The target was an HTH HARE-type domain-containing protein from Methylobacterium, possibly a single domain of it.

Target sequence: MPEDKPFVVEGYEVPTRIVDAAMQEIGSRSGFRAGEIQAFLVESGVPTAAVDPKYGPWGPANRIADRLLQRARRAGLIEYRKGLWHRRPSAGARTAAGT

The binder was a nanobody (VHH) of 122 residues, starting from: QVQLVESGGGLVQPGGSLRLSCAASGFTISRANMGWYRQAPGKQRELVARFGTIGFKEYADSVKGRFTISGDNAKNTVYLQMNSLKPEDTAVYYCNAVIVRRGRGPSFEEYWGQGTQVTVSS

Predicted complex (target, then binder):
Amino acid sequence: MPEDKPFVVEGYEVPTRIVDAAMQEIGSRSGFRAGEIQAFLVESGVPTAAVDPKYGPWGPANRIADRLLQRARRAGLIEYRKGLWHRRPSAGARTAAGT
Amino acid sequence: QVQLVESGGGLVQPGGSLRLSCAASGFTISRANMGWYRQAPGKQRELVARFGTIGFKEYADSVKGRFTISGDNAKNTVYLQMNSLKPEDTAVYYCNAVIVRRGRGPSFEEYWGQGTQVTVSS
């Protein structure tokens, strides 16, 4: 399955549960900044110090957030507008059948 | 097939309490970001409360301290306990689920219930 491939950013292998949780946050928020996803990643356990110092002194949350936001944008799920990320109007909305 | 069925709405006096329920079927709530949104006539839908798969919770500023979101995985049901109700809480309340699919690329599945009316008489 394509989603079984490890997601490694700046030497840090991101746990699948964190990737999924971050994508669910991206899909659940309205009008948000990338920094909100970065903060969520750190709160979820992404290191704040470098895992591999060849990528600089800081942990990978910025790059992880960017990769996930771009992945969602390329899939047509979100768009960047007036300084904020937004759900696209046609993305994913469904009404559950009521009975 | 996915269903979200809200219940527990009604008419209540200011200062009163209500408990909304959202019974989910077709998926396990522990695998979704579950939430409550509301929409008053002529206004845009707004977030009330939500929680995610790893325990993150968020509340609108206008309801903090008065509303509590919770889940019961055994009943596959999400609740919204609403205390100290005010007329401005009058709205249709919707249950929401966001599920990330894996596969040929990332996708979001988002589901909404039909809503339950909450009316707080002034």

The site took in the target's helical residues between R17 and S28, along with F40, E43, S44 and A75. Strand residues I78 and R87 and loop residues R29, L77 and R88 completed it. Numbering is sequential along each chain and follows no antibody scheme. Every structure and binding effect described here was computed, not measured.

## Variant 1: F56I

Predicted binding strength for F56I was about level with the parent, at this point the starting design. In CDR2, the phenylalanine had rested on target E25 and F40, while isoleucine lay against F40 and E43. Either hydrophobic side chain apparently covered F40 adequately. The swap was not kept.

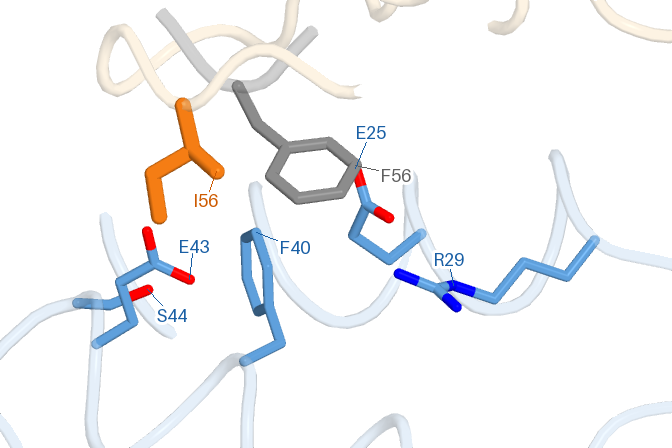
F56I, with the old side chain in gray, the new one in orange and target E25, R29, F40, E43 and S44 in blue. The close-ups each come from a single predicted structure, whose polar contacts are dashed; some don't hold up in repeat predictions, and the text doesn't count them.

## Variant 2: R31L/A32L

Our model suggested that R31L/A32L severely hindered recognition of the target. In the parent's CDR1, R31 had made a backbone hydrogen bond to target Q24, which A32 only grazed. The variant could not be placed reliably, so its contacts offered no explanation, and it was dropped.

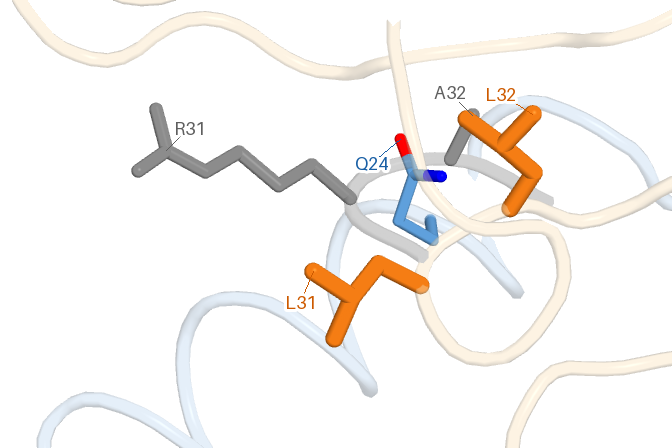
R31L/A32L beside target Q24.

## Variant 3: V98N/R102S

For V98N/R102S, binding was expected to be weaker than the parent's. In CDR3, V98 had sat against target G27, and R102 had formed a salt bridge with target D20. No dependable pose emerged. Losing the nonpolar contact, the charge pair or both may have been responsible.

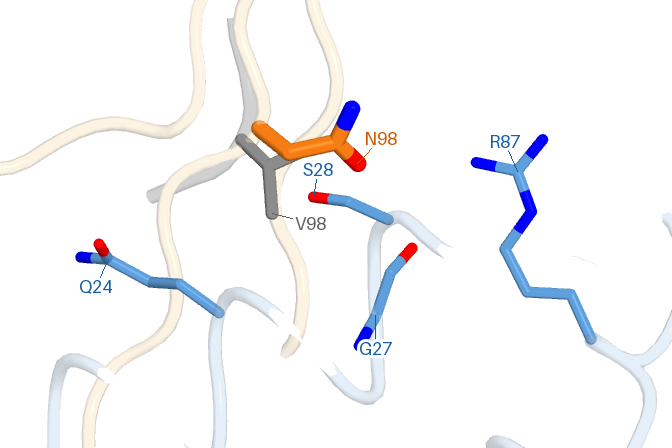
V98N with target Q24, G27, S28 and R87.

## Variant 4: N33F/R102T

The computed verdict on N33F/R102T was that binding worsened greatly. Binder N33 had touched target Q24 and hydrogen-bonded to E25 and S28, bonds that a phenyl ring cannot make. Threonine likewise could not replace the charge of R102 opposite target D20. Either loss could explain why the binder found no clear position.

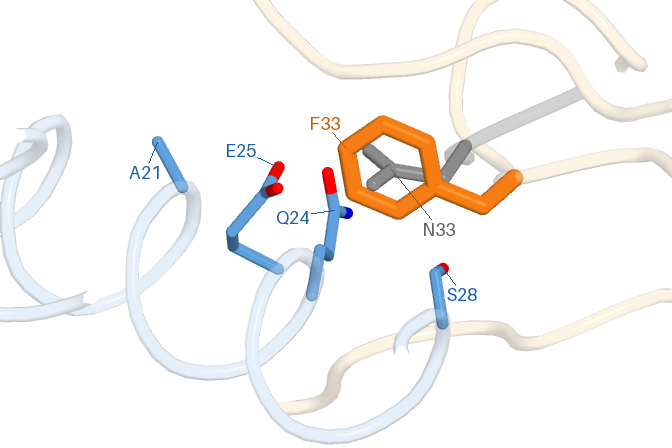
N33F with target A21, Q24, E25 and S28.

## Variant 5: V100L/F108R

Modelled affinity for V100L/F108R showed an improvement over the parent. Binder V100 had contacted target M23 and Q24. The longer leucine also reached G27 and L77 and made a backbone hydrogen bond to Q24.

Binder F108 had lain on target M23, I26, G27 and L77. Arginine instead hydrogen-bonded to the backbone of G27, L77 and R88 and leaned on L77 and R87, despite sharing R87's charge. Fuller hydrophobic coverage or the new bonds may have helped, and both swaps entered the parent.

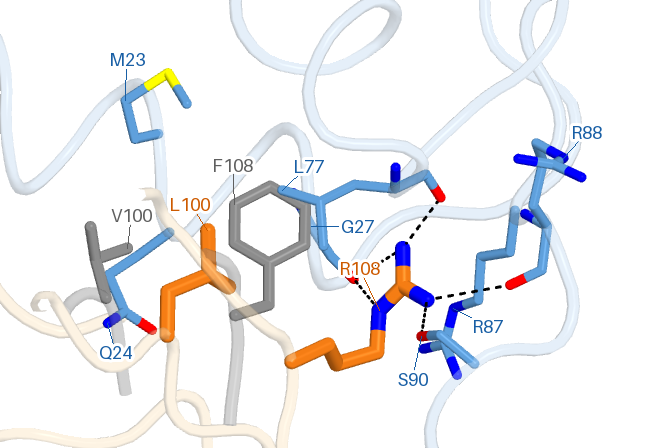
V100L/F108R with target M23, Q24, G27, L77, R87 and R88.

## Variant 6: F56I/E110N

With F56I/E110N, the predicted association deteriorated sharply, and no trustworthy pose remained. In the parent, F56 had contacted target R29 and F40, and E110 had formed a salt bridge with target R87. Since F56I alone had been neutral earlier, the lost charge at 110 was the likelier cause.

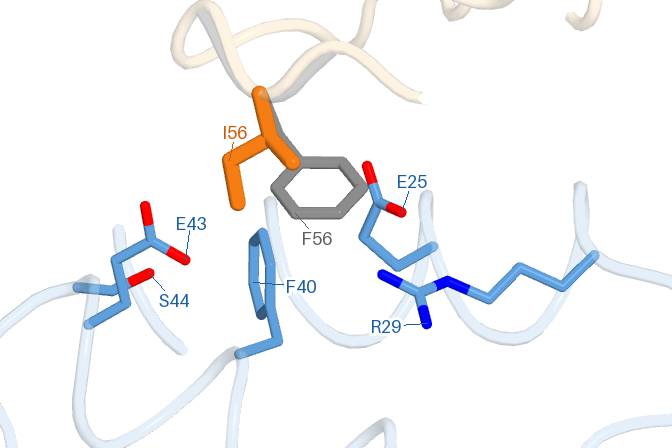
F56I laid onto the parent's pose, near target E25, R29, F40, E43 and S44.

## Variant 7: F56I/R108F

Computed binding strength for F56I/R108F seemed level with the parent, which stayed in place. Binder I56 met target F40, E43 and S44. The restored F108 gave up arginine's hydrogen bonds but covered target M23, I26, G27, L77 and R87. Aromatic packing and backbone bonding thus looked like workable alternatives at 108.

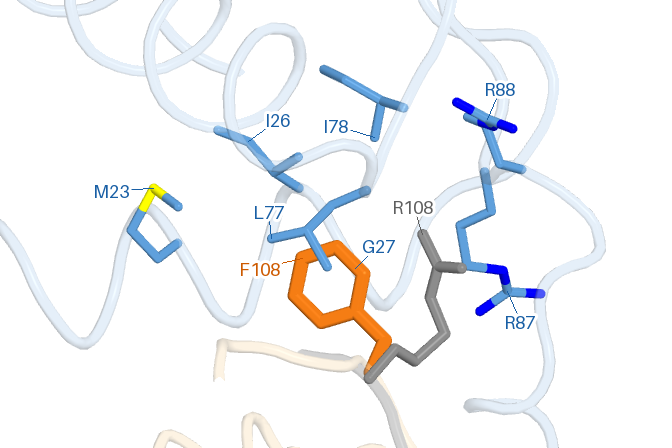
R108F with target M23, I26, G27, L77 and R87.

## Variant 8: V98F

Our model suggested that V98F enhanced recognition of the target. Valine had contacted only target S28 in this parent, whereas phenylalanine spanned Q24, G27 and S28 and made a backbone hydrogen bond to Q24. Glycine leaves an open patch on a helix, and the ring plausibly filled the one at G27. Elsewhere, binder E58 gained a salt bridge with target R29. This variant became the parent.

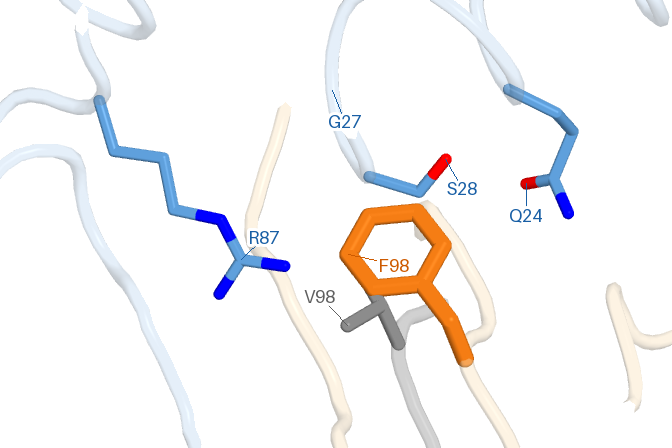
V98F with target Q24, G27, S28 and R87.

## Variant 9: G52Q/E110W

For G52Q/E110W, expected binding was far weaker than the parent's, with no convincing placement. Binder G52 had only brushed target E25, and glutamine may have lacked room there. E110 had paired with target R87 and shared a backbone hydrogen bond with R94. Tryptophan removed its charge and added bulk, so either swap could have been at fault.

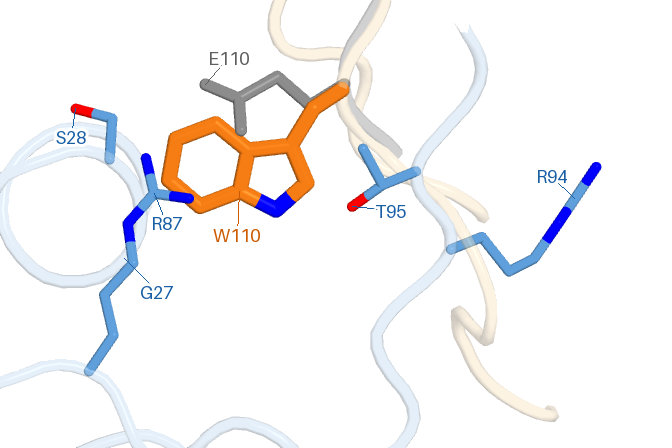
E110W laid onto the parent's pose, near target G27, S28, R87, R94 and T95.

## Variant 10: R50Y/F98L

The predicted verdict on R50Y/F98L was much poorer binding. Binder R50 had formed a salt bridge with target E25 and a hydrogen bond to S28, while F98 had covered target Q24, G27 and S28. The variant had no reliable pose, perhaps because it surrendered a charge and a flat ring together.

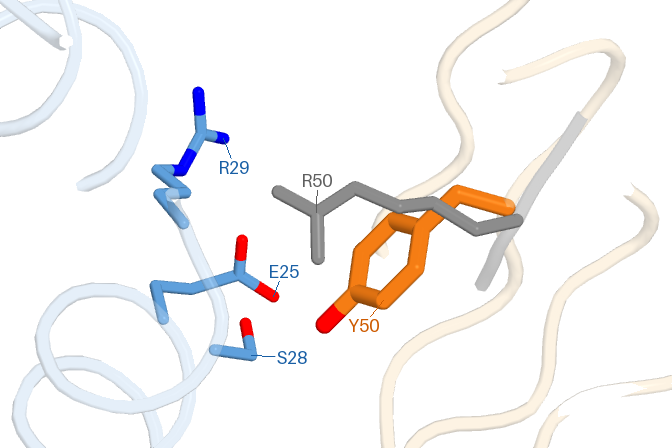
R50Y laid onto the parent's pose, near target E25, S28 and R29.

## Variant 11: F56I/P106L

Computed affinity for F56I/P106L rose above the parent's. Binder I56 kept the contacts with target F40 and E43 and added S44, which binder I54 now touched too. L106 met target A75 and L77, just as proline had. Leucine may have fitted that nonpolar patch better, given that F56I had been neutral before, but it was never tested alone. Both swaps were carried forward.

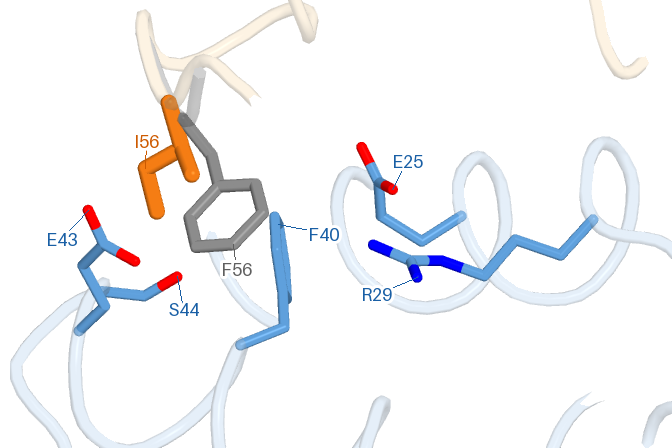
F56I with target E25, R29, F40, E43 and S44.

## Variant 12: L106S/R108K

With L106S/R108K, the modelled association deteriorated greatly. Serine lost leucine's contact with target L77 and scarcely reached A75. Lysine lost arginine's bonds to the backbone of target G27 and L77, turning to R88 and S90 while remaining near the positive R87. Both positions had let go of L77, a plausible reason for the decline.

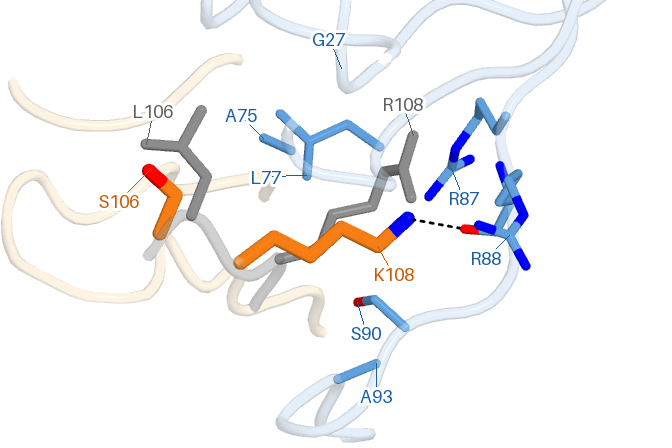
L106S/R108K with target G27, A75, L77, R87, R88 and S90.

## Variant 13: G103T

Predicted binding strength for G103T was much the same as the parent's. Neither residue made lasting contact with the target from this CDR3 position, which probably explained the indifference. The parent kept its glycine.

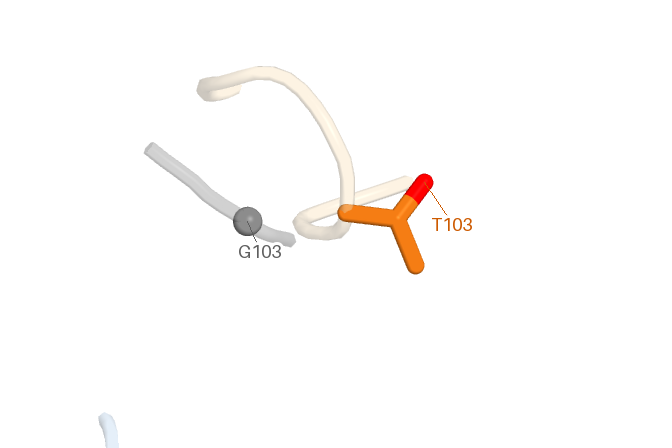
G103T, with no target residue near enough to be drawn.

## Variant 14: F98R/E109W

Our model suggested that F98R/E109W strongly hindered recognition, leaving the pose unresolved. Arginine replaced the ring over target Q24, G27 and S28 with a flexible positive side chain, possibly unwelcome near target R29 and R87. Binder E109 had rested against target R94, so the tryptophan may also have contributed.

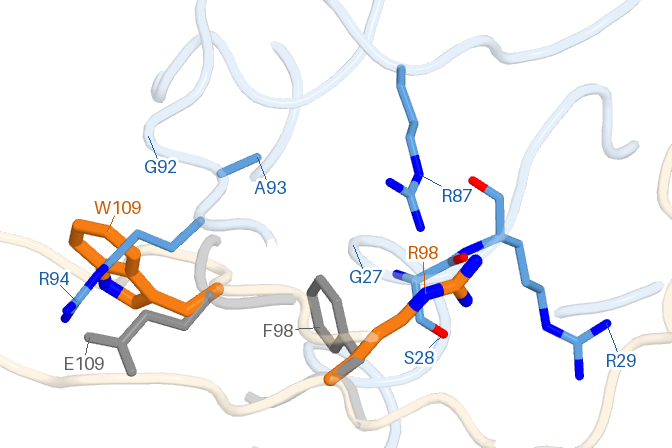
F98R/E109W laid onto the parent's pose, near target G27, S28, R29, R87 and R94.

## Variant 15: I54L/S107E

Modelled affinity for I54L/S107E improved on the parent's. Binder I54 had contacted target A21, F40 and S44, whereas leucine lay against R17, I18 and A21, where its different branching may have fitted better. Position 107 remained marginal, skimming target S90 in place of L77 and G92, though a negative charge might have suited this arginine-rich region. The effects were not separated, and both swaps were kept.

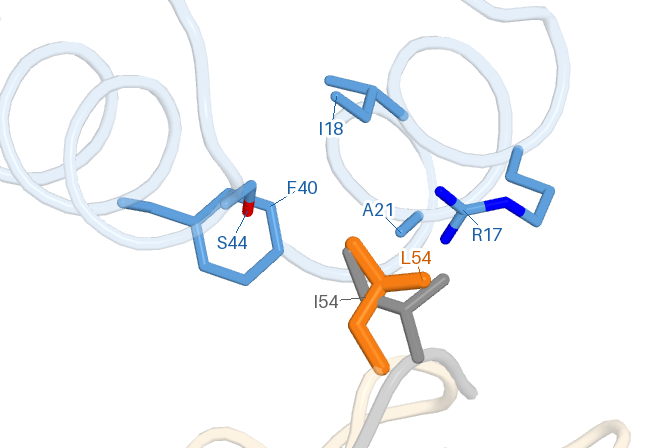
I54L with target R17, I18, A21, F40 and S44.

## Variant 16: I99T

For I99T, binding was expected to be on par with the parent's. Both residues only grazed target Q24. A backbone hydrogen bond to Q24 was lost at binder F98 and gained at R31, with no evident net effect. The swap was not adopted.

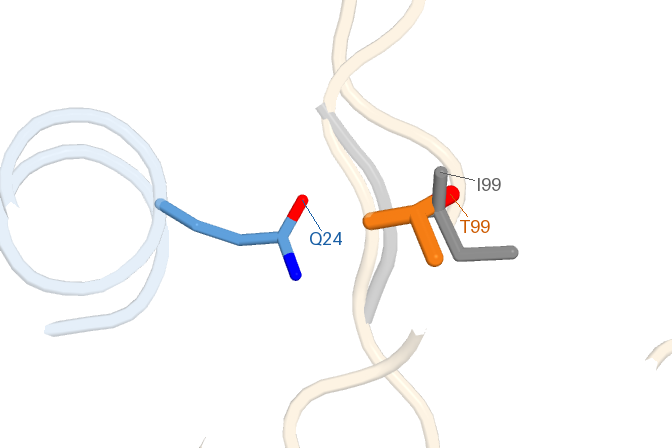
I99T beside target Q24.

## Variant 17: E58N/Y111H

The computed verdict on E58N/Y111H was improved binding. Binder E58 had formed a salt bridge with target R29 but sat close to the negative E25. Asparagine hydrogen-bonded to R29, presumably without that repulsion. Binder Y111 had lain on target R94, T95 and A96, while histidine made no persistent contact. Binder R50 also lost its bonds to target E25 and S28, so the contacts explained the gain only in part. This variant became the parent.

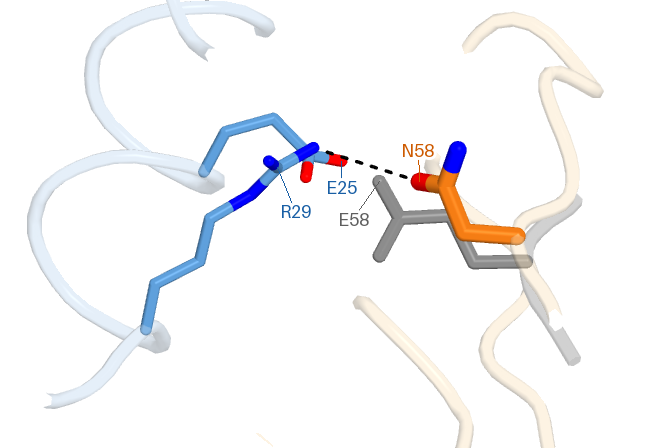
E58N with target E25 and R29.

## Variant 18: L100F/R108S

With L100F/R108S, the predicted association weakened greatly. Binder F100 retained leucine's contacts with target M23, Q24 and L77. Serine, however, lost arginine's hold on target G27, L77 and R87 and merely brushed G92 and A93. The binder shifted, and its L106 came off target L77. The short side chain at 108 was a likely cause, although the larger ring could also have forced the movement.

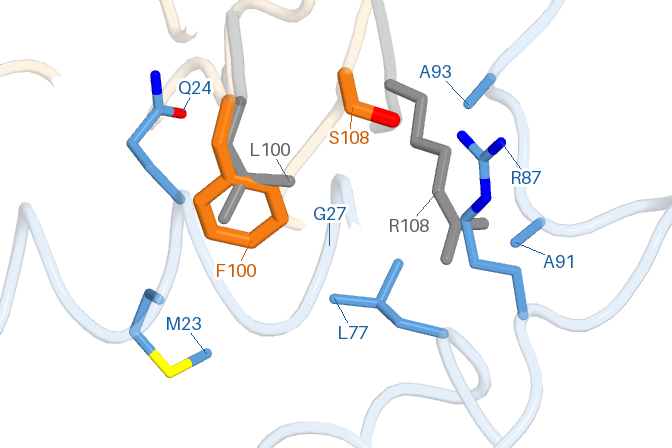
L100F/R108S with target M23, Q24, G27, L77, R87 and A93.

## Variant 19: F98N/R102Y

Computed binding strength for F98N/R102Y was lower than the parent's. Asparagine touched only target S28, giving up Q24 and G27. Tyrosine lost the salt bridge to target D20 and found no stable partner. Both losses may have counted, and neither swap was kept.

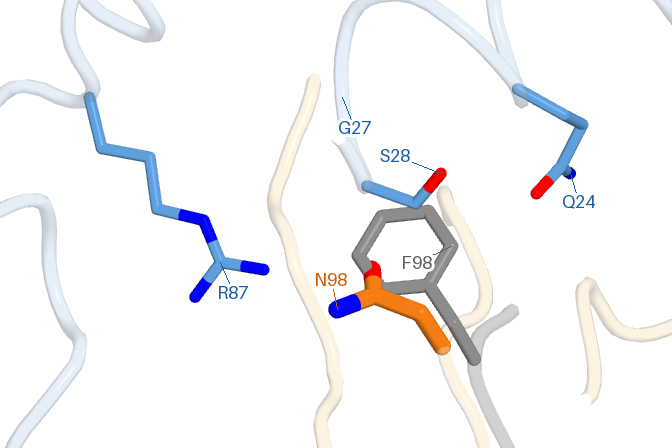
F98N with target Q24, G27, S28 and R87.

## The best design and what the target favored

Variant 17 was the best overall, with a confidently modelled interface and predicted binding far better than the starting design's. It carried I54L/F56I/E58N/V98F/V100L/P106L/S107E/F108R/Y111H.

Final sequence: QVQLVESGGGLVQPGGSLRLSCAASGFTISRANMGWYRQAPGKQRELVARFGTLGIKNYADSVKGRFTISGDNAKNTVYLQMNSLKPEDTAVYYCNAFILRRGRGLEREEHWGQGTQVTVSS

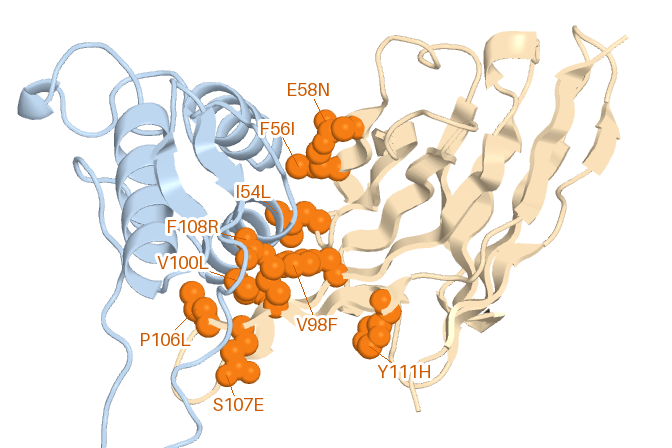
The final complex, with the target in pale blue, the binder in pale orange and side chains that differ from the start as orange spheres.

The predictions favored broad hydrophobic coverage by CDR3. The clearest case, and the only gain from a single swap, was phenylalanine at 98 over target Q24, G27 and S28. Leucines at 100 and 106 extended that coverage to target M23, A75 and L77. Position 108 accepted arginine or phenylalanine, both of which reached target G27 and L77. In CDR2, the favored design set leucine at 54 against target I18 and A21, and a hydrophobic residue at 56 against target F40.

Around this core, the predictions favored matched polar partners: binder R102 with target D20, binder E110 with target R87, binder N33 with target E25, and a neutral asparagine at 58 with target R29.

The predictions argued against removing the charges at 102 or 110, placing polar residues at 98 or 106, or using serine or lysine at 108. Variants with leucines at 31 and 32, phenylalanine at 33, tyrosine at 50 or glutamine at 52 also fared poorly. All of these warnings came from paired swaps, so the share of each position remained uncertain.